# Interface mutations in a minibinder against a DUF2153 protein

The target is a DUF2153 domain-containing protein from unclassified Candidatus Bathyarchaeota: MGSSTYLFQKGGVPFLGERWIKSSERILERIKRIEEVEDKDRLDYVRDIRFLLSALHRSLVGWIQWVNNPDVMARFSREELDSIAKRISEFTRSFIEYDIEATKAGIEKNLEVRRRESGEEVFYI

The starting design is a minibinder of 66 residues: EESESESEEALKILKEMLKSFRSSFKSAAKKFVEKHGDKDDESIEDVYELVELALEFYSEIIEALQ

The two are predicted to dock like this:
């Protein structure tokens, strides 16, 4: 995220995407701090956050497929469609980055926490 | 009643799908809160913020399709 202060339009839709991107980044930062605590119960917490964010991401992808319908696209200006698509794409990228980092952190924490129990993989769907 | 009627039917289906997504997401968030609702973790506030933003997004899109 850093210096991604992209120019925006004075409308409601671009602000929705920006808020989602910021919230996703804040959750990712928080999850990284949680993973610093070697606590087995926190692995369930991170996994459940991941499932919740995945449900949100799936619904956004489904929305994009419908917006590409020509009859639906006629209801929006080209600028509105481009702005919506850009914001959803930015959220998707942030979610993918979060999902990768949460998976890596969960694997590392599982291996360290289960050293004594020789725990195996914990990877789910 | 031919192409316009089909376009309005597609929009109706899309609105119903968006309402269904919103309901399913709200249910998933409720289950998350039931399991992890202890208040000693600041990240849960970020999860709540995302839930609120997502519900607002669904509602705004549904209204825009009206």
């Amino acid at each position: 995220m850093g210096s991604s202060t992209y120019l925006f339009q004075k409308g409601g839709v671009p602000f929705l995407g920006e808020r989602w991107i910021k919230s996703s980044e804040r959750i990712l930062e928080r999850i990284k701090r949680i993973e610093e605590v070697e606590d087995k119960d926190r692995l369930d917490y991170v996994r459940d956050i991941r499932f919740l964010l995945s449900a949100l991401h799936r619904s956004l992808v489904g929305w994009i497929q419908w917006v590409n319908n020509p009859d639906v696209m006629a209801r929006f200006s080209r600028e509105e469609l481009d702005s919506i698509a850009k914001r959803i794409s930015e959220f998707t990228r942030s979610f993918i980055e979060y999902d990768i980092e949460a998976t890596k952190a969960g694997i590392e924490k599982n291996l360290e926490v289960r050293r004594r129990e020789s725990g195996e993989e914990v990877f789910y769907i | 009643e031919e192409s316009e009627s089909e376009s309005e039917e597609a929009l109706k289906i899309l609105k119903e799908m968006l309402k269904s997504f919103r309901s399913s997401f709200k249910s998933a968030a409720k289950k998350f809160v039931e399991k992890h609702g202890d208040k000693d973790d600041e990240s849960i506030e970020d999860v709540y913020e995302l839930v609120e933003l997502a519900l607002e997004f669904y509602s705004e899109i549904i209204e825009a399709l009206q």

The binder lays two helices across a largely helical site. The target offers a nonpolar surface that includes Trp20, Ile27, Leu52, Leu56, Trp63 and Trp66, interrupted by Ser59 and bordered by the charged Arg19, Arg26, Arg30, Asp48 and Arg75.

All structures, and all gains, losses and ties in binding, are computational estimates rather than measurements. Each variant is built on and compared with the working design, the best obtained up to that point. Mutations are always in the binder.

## The charged borders and the Leu56 surface

The first variant combines Leu14 to Pro, Phe32 to Ser and Asp46 to Arg. Leu14 rests on target Trp66 and Val72, Phe32 covers target Tyr45, Asp48 and Ile49, and Asp46 forms a salt bridge with target Arg26. In this variant, the binder's predicted hold on the target is weaker. No reliable bound structure emerges, but each mutation has a plausible cost: proline disrupts helices, serine gives up aromatic packing, and arginine faces a like charge.

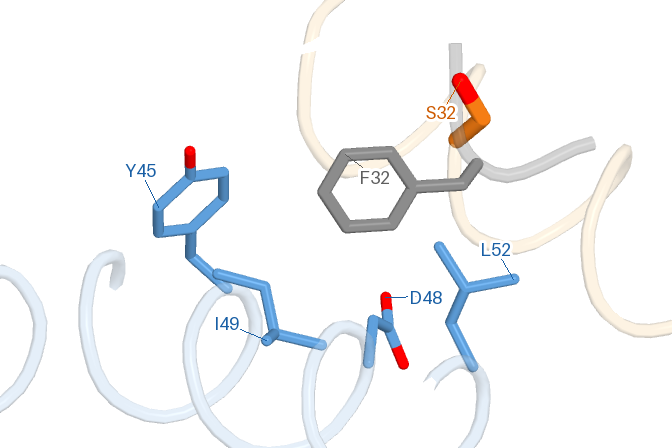
Phe32 to Ser, overlaid on the earlier design's pose near target Tyr45, Asp48, Ile49 and Leu52, with the old side chain gray, the new one orange and the target's residues blue. Only one of the repeated predictions is pictured each time, with dashes for its possible hydrogen bonds; the text goes by what most predictions agree on, which may be fewer bonds.

The next variant carries Leu11 to Val, Ser43 to Asp and Asp46 to Tyr. Leu11 touches target Arg75, Ser43 touches target Arg30 and hydrogen-bonds to Tyr45, and Asp46 pairs with target Arg26. The computed verdict is reduced binding. The binder's placement is uncertain. Both variants so far remove Asp46, which suggests that its salt bridge matters, although neither isolates it.

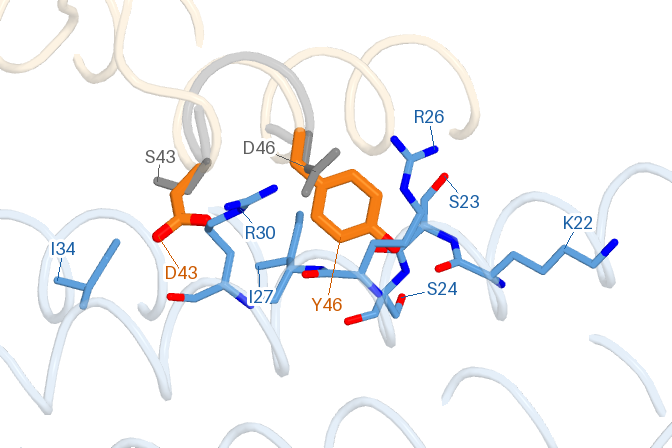
Asp46 to Tyr and Ser43 to Asp, overlaid on the earlier design's pose near target Arg26, Ile27 and Arg30.

Phe21 to Gln, His36 to Tyr and Ala64 to Lys come together. Phe21 lies against target Ser59, His36 contacts target Tyr45 and Asp48, and Ala64 has no stable partner. This combination is predicted to favor binding to the target, and it becomes the working design. Gln21 stays on target Ser59, while Tyr36 keeps the histidine's contacts and adds hydrogen bonds to the target backbone at Asp44 and Tyr45. Lys64 reaches target Arg75 and Phe76 and forms a salt bridge with Glu80. New polar anchors at separate parts of the site may share the credit.

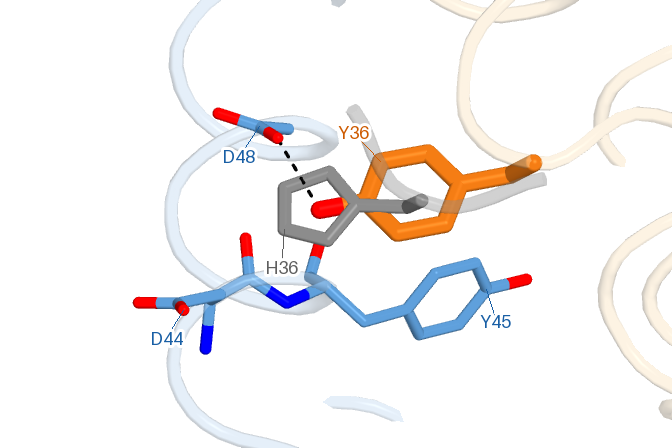
His36 to Tyr, with target Asp44, Tyr45 and Asp48.

Phe25 to Leu replaces a ring that sits on target Leu52, Ala55 and Leu56. With this mutation, predicted binding suffers. The complex is too uncertain for contacts to be assigned. Since leucine is also nonpolar, the position probably needs the size or flat shape of phenylalanine as well.

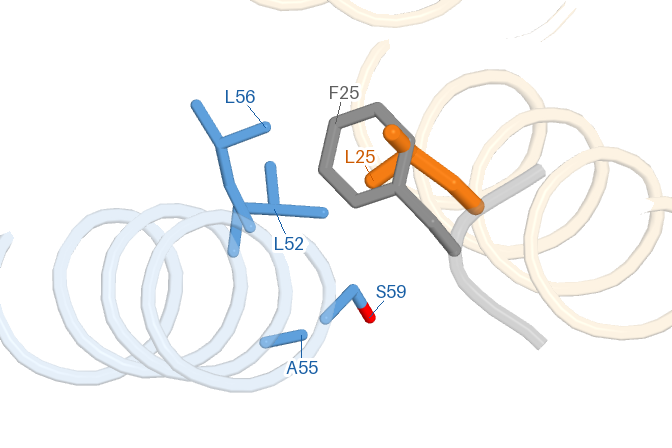
Phe25 to Leu, with target Leu52, Ala55, Leu56 and Ser59.

Phe25 to His puts a different ring over the same patch. In the His25 variant, the modelled hold on the target is weaker. Histidine retains only target Leu56, and new contacts elsewhere, including those to target Trp63, do not compensate. A smaller, more polar ring seems to cover this hydrophobic surface poorly, and Phe25 stays.

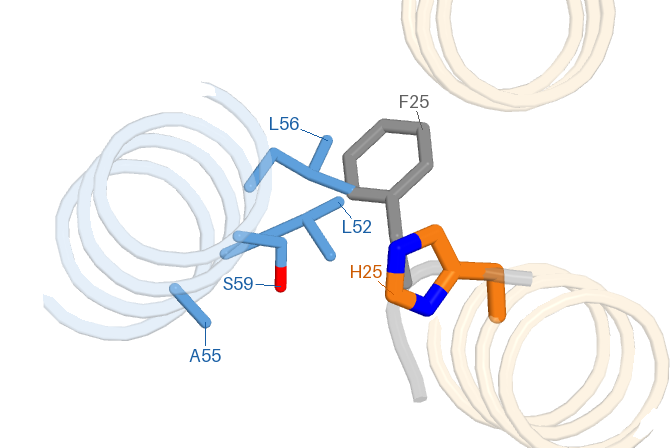
Phe25 to His, with target Leu52, Ala55, Leu56 and Ser59.

## Around target Ser59 and the binder's C-terminal end

Gln21 to Thr, Ala54 to Met and Lys64 to Ile alter three contact points. Gln21 meets target Ser59, Ala54 sits against target Trp20 and Leu56, and Lys64 engages target Arg75, Phe76 and Glu80. The predicted verdict is greatly reduced binding. Without a dependable pose, the cause remains open. Isoleucine cannot keep the salt bridge, and methionine may crowd a space suited to a small residue.

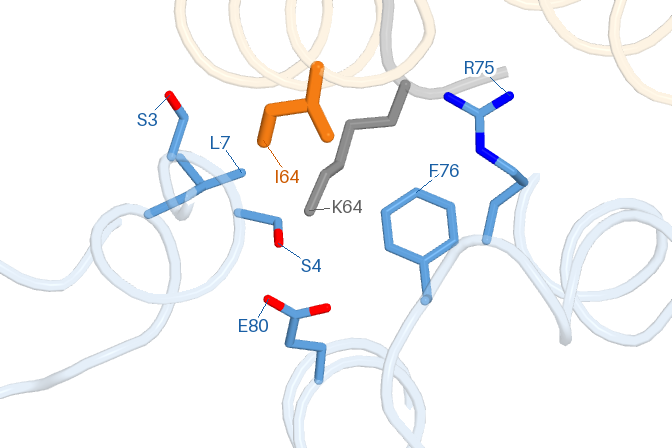
Lys64 to Ile, with target Arg75, Phe76 and Glu80.

Another variant combines Glu56 to Leu, Tyr58 to Ser and Gln66 to Glu. The binder's Glu56 has no lasting contact, Tyr58 lies on target Leu56 and hydrogen-bonds to Ser59, and the Gln66 backbone bonds to target Arg75. Together, the mutations have a roughly neutral influence on computed binding and are not kept. The new leucine grazes target Leu16, Ser58 loses the tyrosine's contacts, and Glu66 preserves the backbone bond. Tyr58 thus appears dispensable, unless the other changes mask its loss.

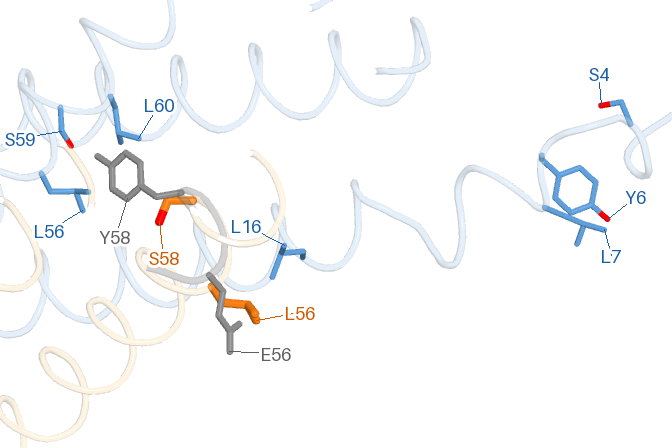
Glu56 to Leu and Tyr58 to Ser, with target Leu16, Leu56, Ser59 and Leu60.

Ala10 to Met, Gln21 to His and Lys64 to Tyr follow. Ala10 touches target Trp66, Gln21 touches target Ser59, and Lys64 pairs with target Glu80. With these mutations, binding is expected to suffer. No clear docking arrangement is found. Loss of the lysine's charge is again a candidate cause, but added bulk at position 10 or a ring at position 21 could also contribute.

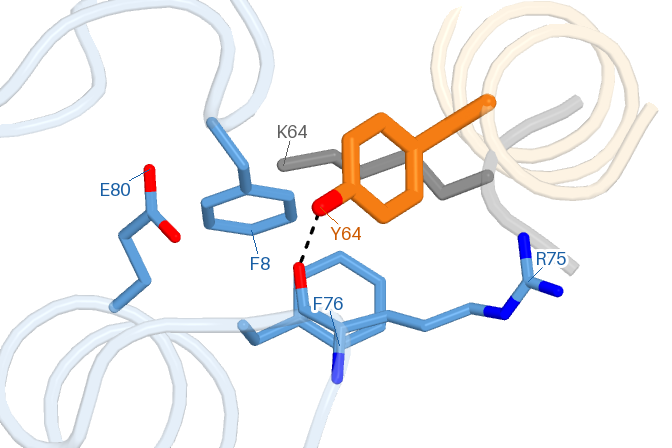
Lys64 to Tyr, with target Phe8, Arg75, Phe76 and Glu80.

Glu63 to Lys reverses the charge of a residue with no persistent target contact. In the Lys63 variant, the binder's predicted hold is essentially unchanged, and the working design keeps Glu63. Lysine finds no partner either, although binder Phe57 gains a contact with target Trp63. Charge probably matters little where the side chain does not engage the target.

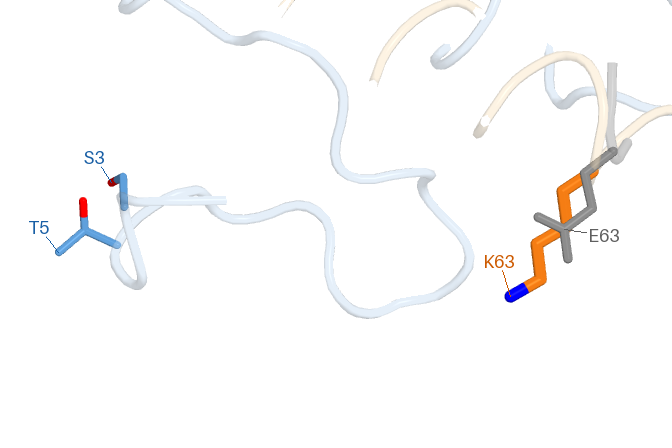
Glu63 to Lys, with target Ser3 and Thr5.

Tyr58 to Phe removes the hydroxyl from a residue that rests on target Leu56 and Ser59 and hydrogen-bonds to the latter. The computed verdict is improved binding, and Phe58 is carried forward. The ring keeps both packing partners without the hydrogen bond, and binder Leu11 gains contact with target Arg75. That bond may not repay the cost of taking the hydroxyl out of water, which would also fit the earlier tolerance of a short serine that makes no contact.

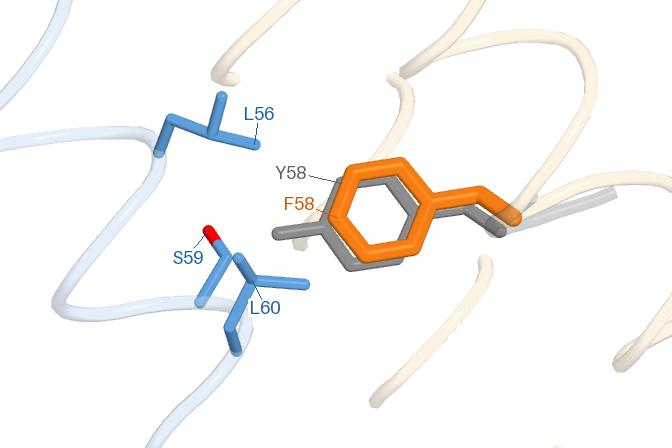
Tyr58 to Phe, with target Leu56, Ser59 and Leu60.

## The target's Trp66 and Trp20 patches

Met17 to Phe, Ala54 to Met and Gln66 to Leu are tested together. Met17 lies on target Trp66, Ala54 on target Trp20 and Leu56, and Gln66 bonds through its backbone to target Arg75. This set is predicted to strongly disfavor binding. The binder cannot be placed with confidence. Met54 is common to both large losses so far, which points to crowding beside target Trp20 without proving it.

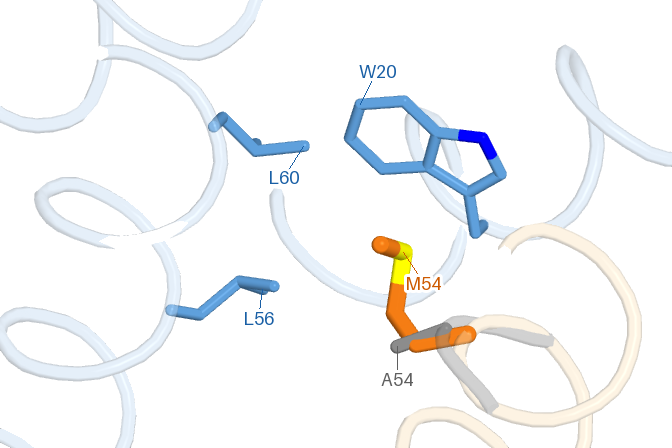
Ala54 to Met, with target Trp20, Leu56 and Leu60.

The next variant carries Ala10 to Ile, Ile13 to Met, Leu14 to Ile and Glu49 to Val. Ala10 brushes target Trp66 and Asp71, Ile13 has no regular partner, Leu14 contacts target Trp63 and Trp66, and Glu49 pairs with target Arg19 and Arg26. With these mutations, modelled binding improves, and all four enter the working design. Met13 now reaches target Trp66, and Ile14 fits against target Trp66, Asn69 and Val72. Ile10 only skims target Asn69, as Val49 does target Arg19 and Ser23. Better nonpolar coverage around target Trp66 may outweigh the lost salt bridges.

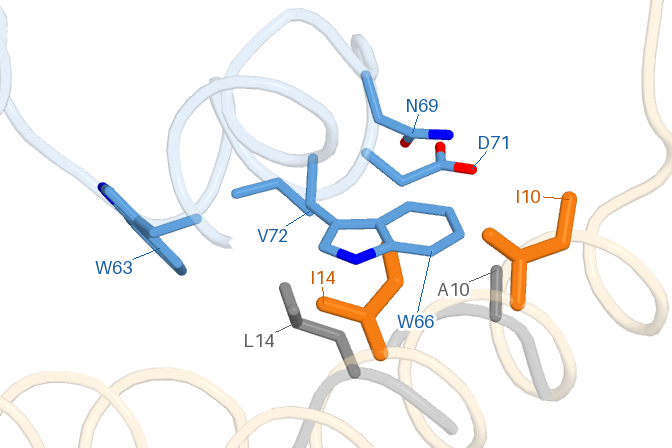
Leu14 to Ile and Ala10 to Ile, with target Trp63, Trp66, Asn69, Asp71 and Val72.

Leu53 to Glu introduces a charge where leucine lies against target Arg19 and Trp20. In the Glu53 variant, the predicted hold on the target is stronger, and the mutation is kept. Glutamate preserves both contacts while adding a salt bridge to target Arg19 and a hydrogen bond to the backbone of target Trp20. Its methylene groups probably supply the packing, while its carboxylate serves the arginine that binder Glu49 used to engage.

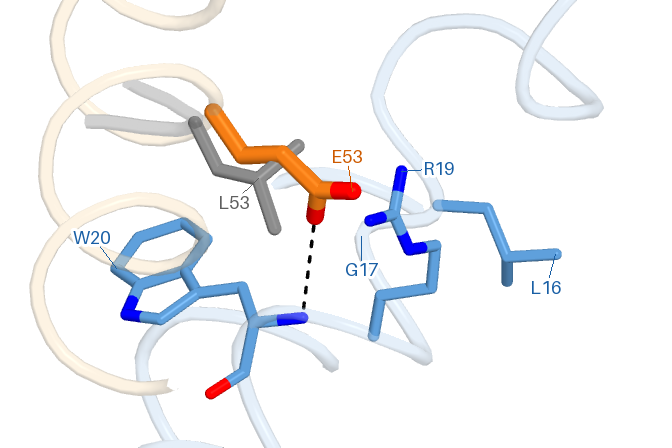
Leu53 to Glu, with target Leu16, Arg19 and Trp20.

Ser43 to Val, Ala54 to Ser and Glu60 to Arg all fall in the binder's second helix. Ser43 contacts target Arg30 and Tyr45, Ala54 touches target Leu56, and Glu60 rests on target Phe15. The combination favors binding in the prediction and becomes the working design. Val43 gives up a hydrogen bond and nestles against target Ile27 and Arg30. Ser54 hydrogen-bonds to target Trp20, apparently fitting where methionine may not. Arg60 stays on target Phe15 and bonds to the backbone of Val13 and Pro14, a loop whose carbonyls suit arginine's donor groups. Any of these changes could underlie the gain.

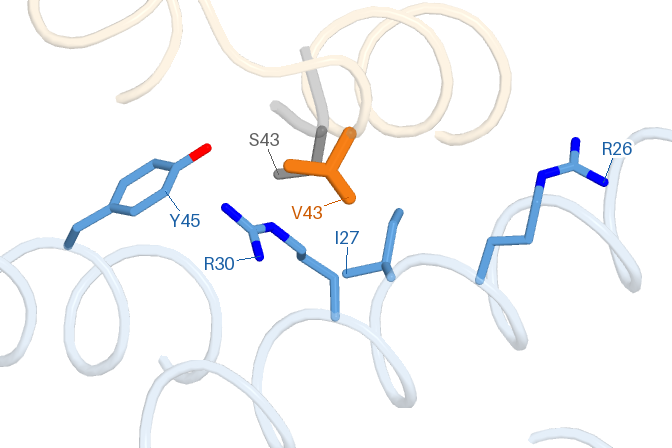
Ser43 to Val, with target Arg26, Ile27, Arg30 and Tyr45.

## Packing along the two binder helices

Ile14 to Ala, Gln21 to Glu and Tyr36 to His alter the first helix. Ile14 contacts target Trp66, Asn69 and Val72, Gln21 meets target Ser59 and Gly62, and Tyr36 engages target Tyr45 and Asp48. The computed verdict is sharply reduced binding. Ala14 touches only target Trp63 and Trp66, Glu21 hydrogen-bonds to target Ser59 and Trp63, and His36 keeps the bond to target Asp48. The binder's Phe25 and Phe32 both lose target Leu52. Thinner packing and a partly buried, unpaired charge may cost more than the new hydrogen bonds return.

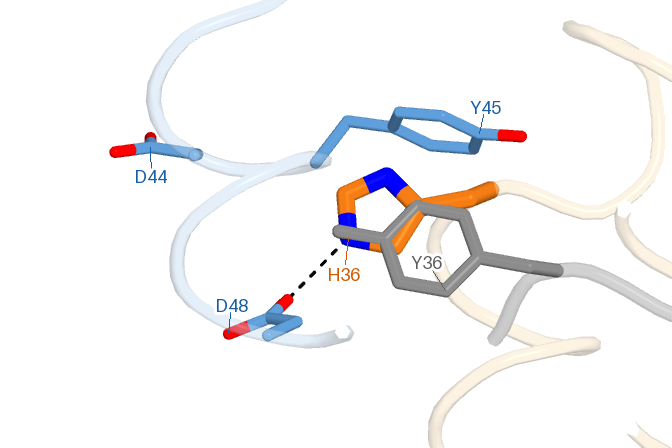
Tyr36 to His, with target Asp44, Tyr45 and Asp48.

Ile14 to Ala and Gln21 to Glu recur, now with Glu34 to Ala and Val43 to Leu. Ile14 and Gln21 start from the same contacts, Glu34 has no stable partner, and Val43 touches target Ile27 and Arg30. With this set, predicted binding suffers greatly. Ala14 and Glu21 behave as before, Ala34 stays unengaged, and Leu43 contacts target Ile27, Tyr45 and Ile49. Both variants also lose the hydrogen bond from binder Ser7 to target Asp71. Because Tyr36 is intact here, the shared pair of mutations is the likeliest cause, though their effects cannot be separated.

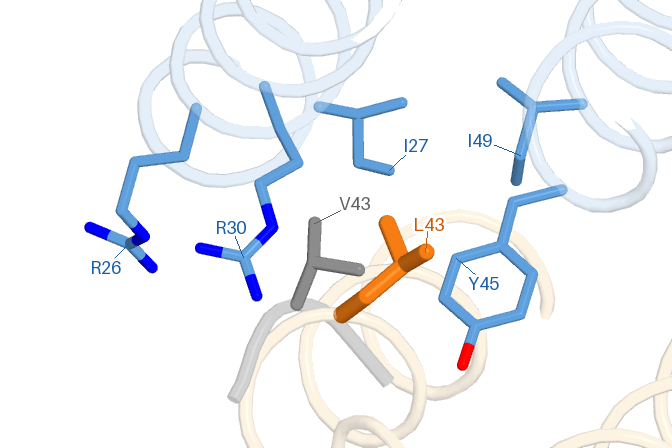
Val43 to Leu, with target Ile27, Arg30, Tyr45 and Ile49.

Val49 to Phe, Leu50 to Val and Phe57 to Ile redistribute bulk along the second helix. Val49 touches target Arg19 and Ser23, Leu50 contacts target Trp20, Ser24, Ile27 and Leu56, and Phe57 sits among target Phe15, Leu16, Leu60, Trp63 and Ile84. These mutations are predicted to disfavor binding and are not kept. Phe49 gains target Trp20, but Val50 exchanges target Leu56 for Ser23, and Ile57 retains only target Phe15 and Leu16. Extra bulk at the border seems a poor substitute for reach into the nonpolar center.

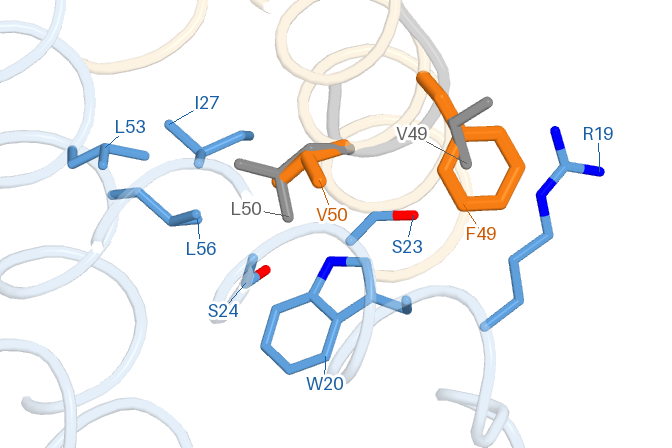
Leu50 to Val and Val49 to Phe, with target Arg19, Trp20, Ser23, Ile27 and Leu56.

## The whole interface

The best design is the one completed by Ser43 to Val, Ala54 to Ser and Glu60 to Arg. It also inherits Ile10, Met13, Ile14, Gln21, Tyr36, Val49, Glu53, Phe58 and Lys64. Its interface is modelled with confidence, and its predicted binding is far better than that of the starting design.

Its sequence is: EESESESEEILKMIKEMLKSQRSSFKSAAKKFVEKYGDKDDEVIEDVYVLVEESLEFFSRIIEKLQ

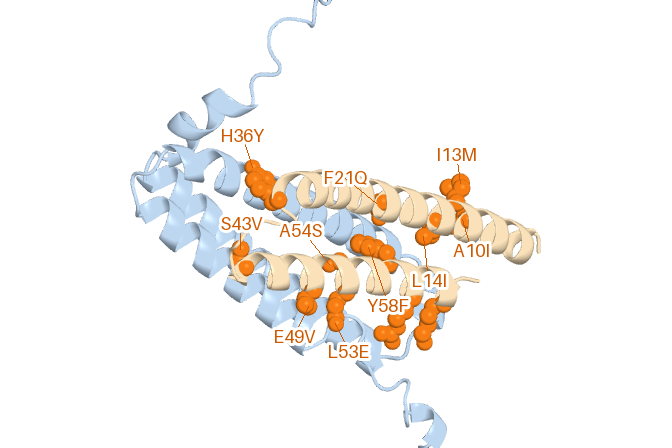
The final complex, with the target pale blue, the binder pale orange and the side chains that differ from the start as orange spheres.

The predictions favor a binder with substantial nonpolar side chains along the middle of the site. The clearest evidence is for phenylalanine at position 25, where it outperforms leucine and histidine, and at position 58, where it outperforms tyrosine. Combined mutations also support Ile14, Phe32, Leu50 and Phe57. Two positions appear to suit neutral polar residues: glutamine at 21, beside target Ser59, and a small side chain such as serine at 54, beside target Trp20.

At the borders, the predictions favor matched charges and hydrogen bonds. Binder Glu53 pairs with target Arg19, the only such gain isolated by a single mutation. Less direct support goes to Asp46 against target Arg26, Lys64 against target Glu80, Tyr36 against target Asp48, and Arg60 against the target's loop backbone. Not every polar contact is needed, since improved variants give up those of Glu49 and Tyr58.

The predictions argue against shrinking Phe25. With less certainty, because the mutations come in groups, they also argue against shrinking the nonpolar anchors at 14, 32, 50 and 57, placing proline in the first helix, putting a negative charge at 21 or methionine at 54, and removing the paired charges at 46 and 64.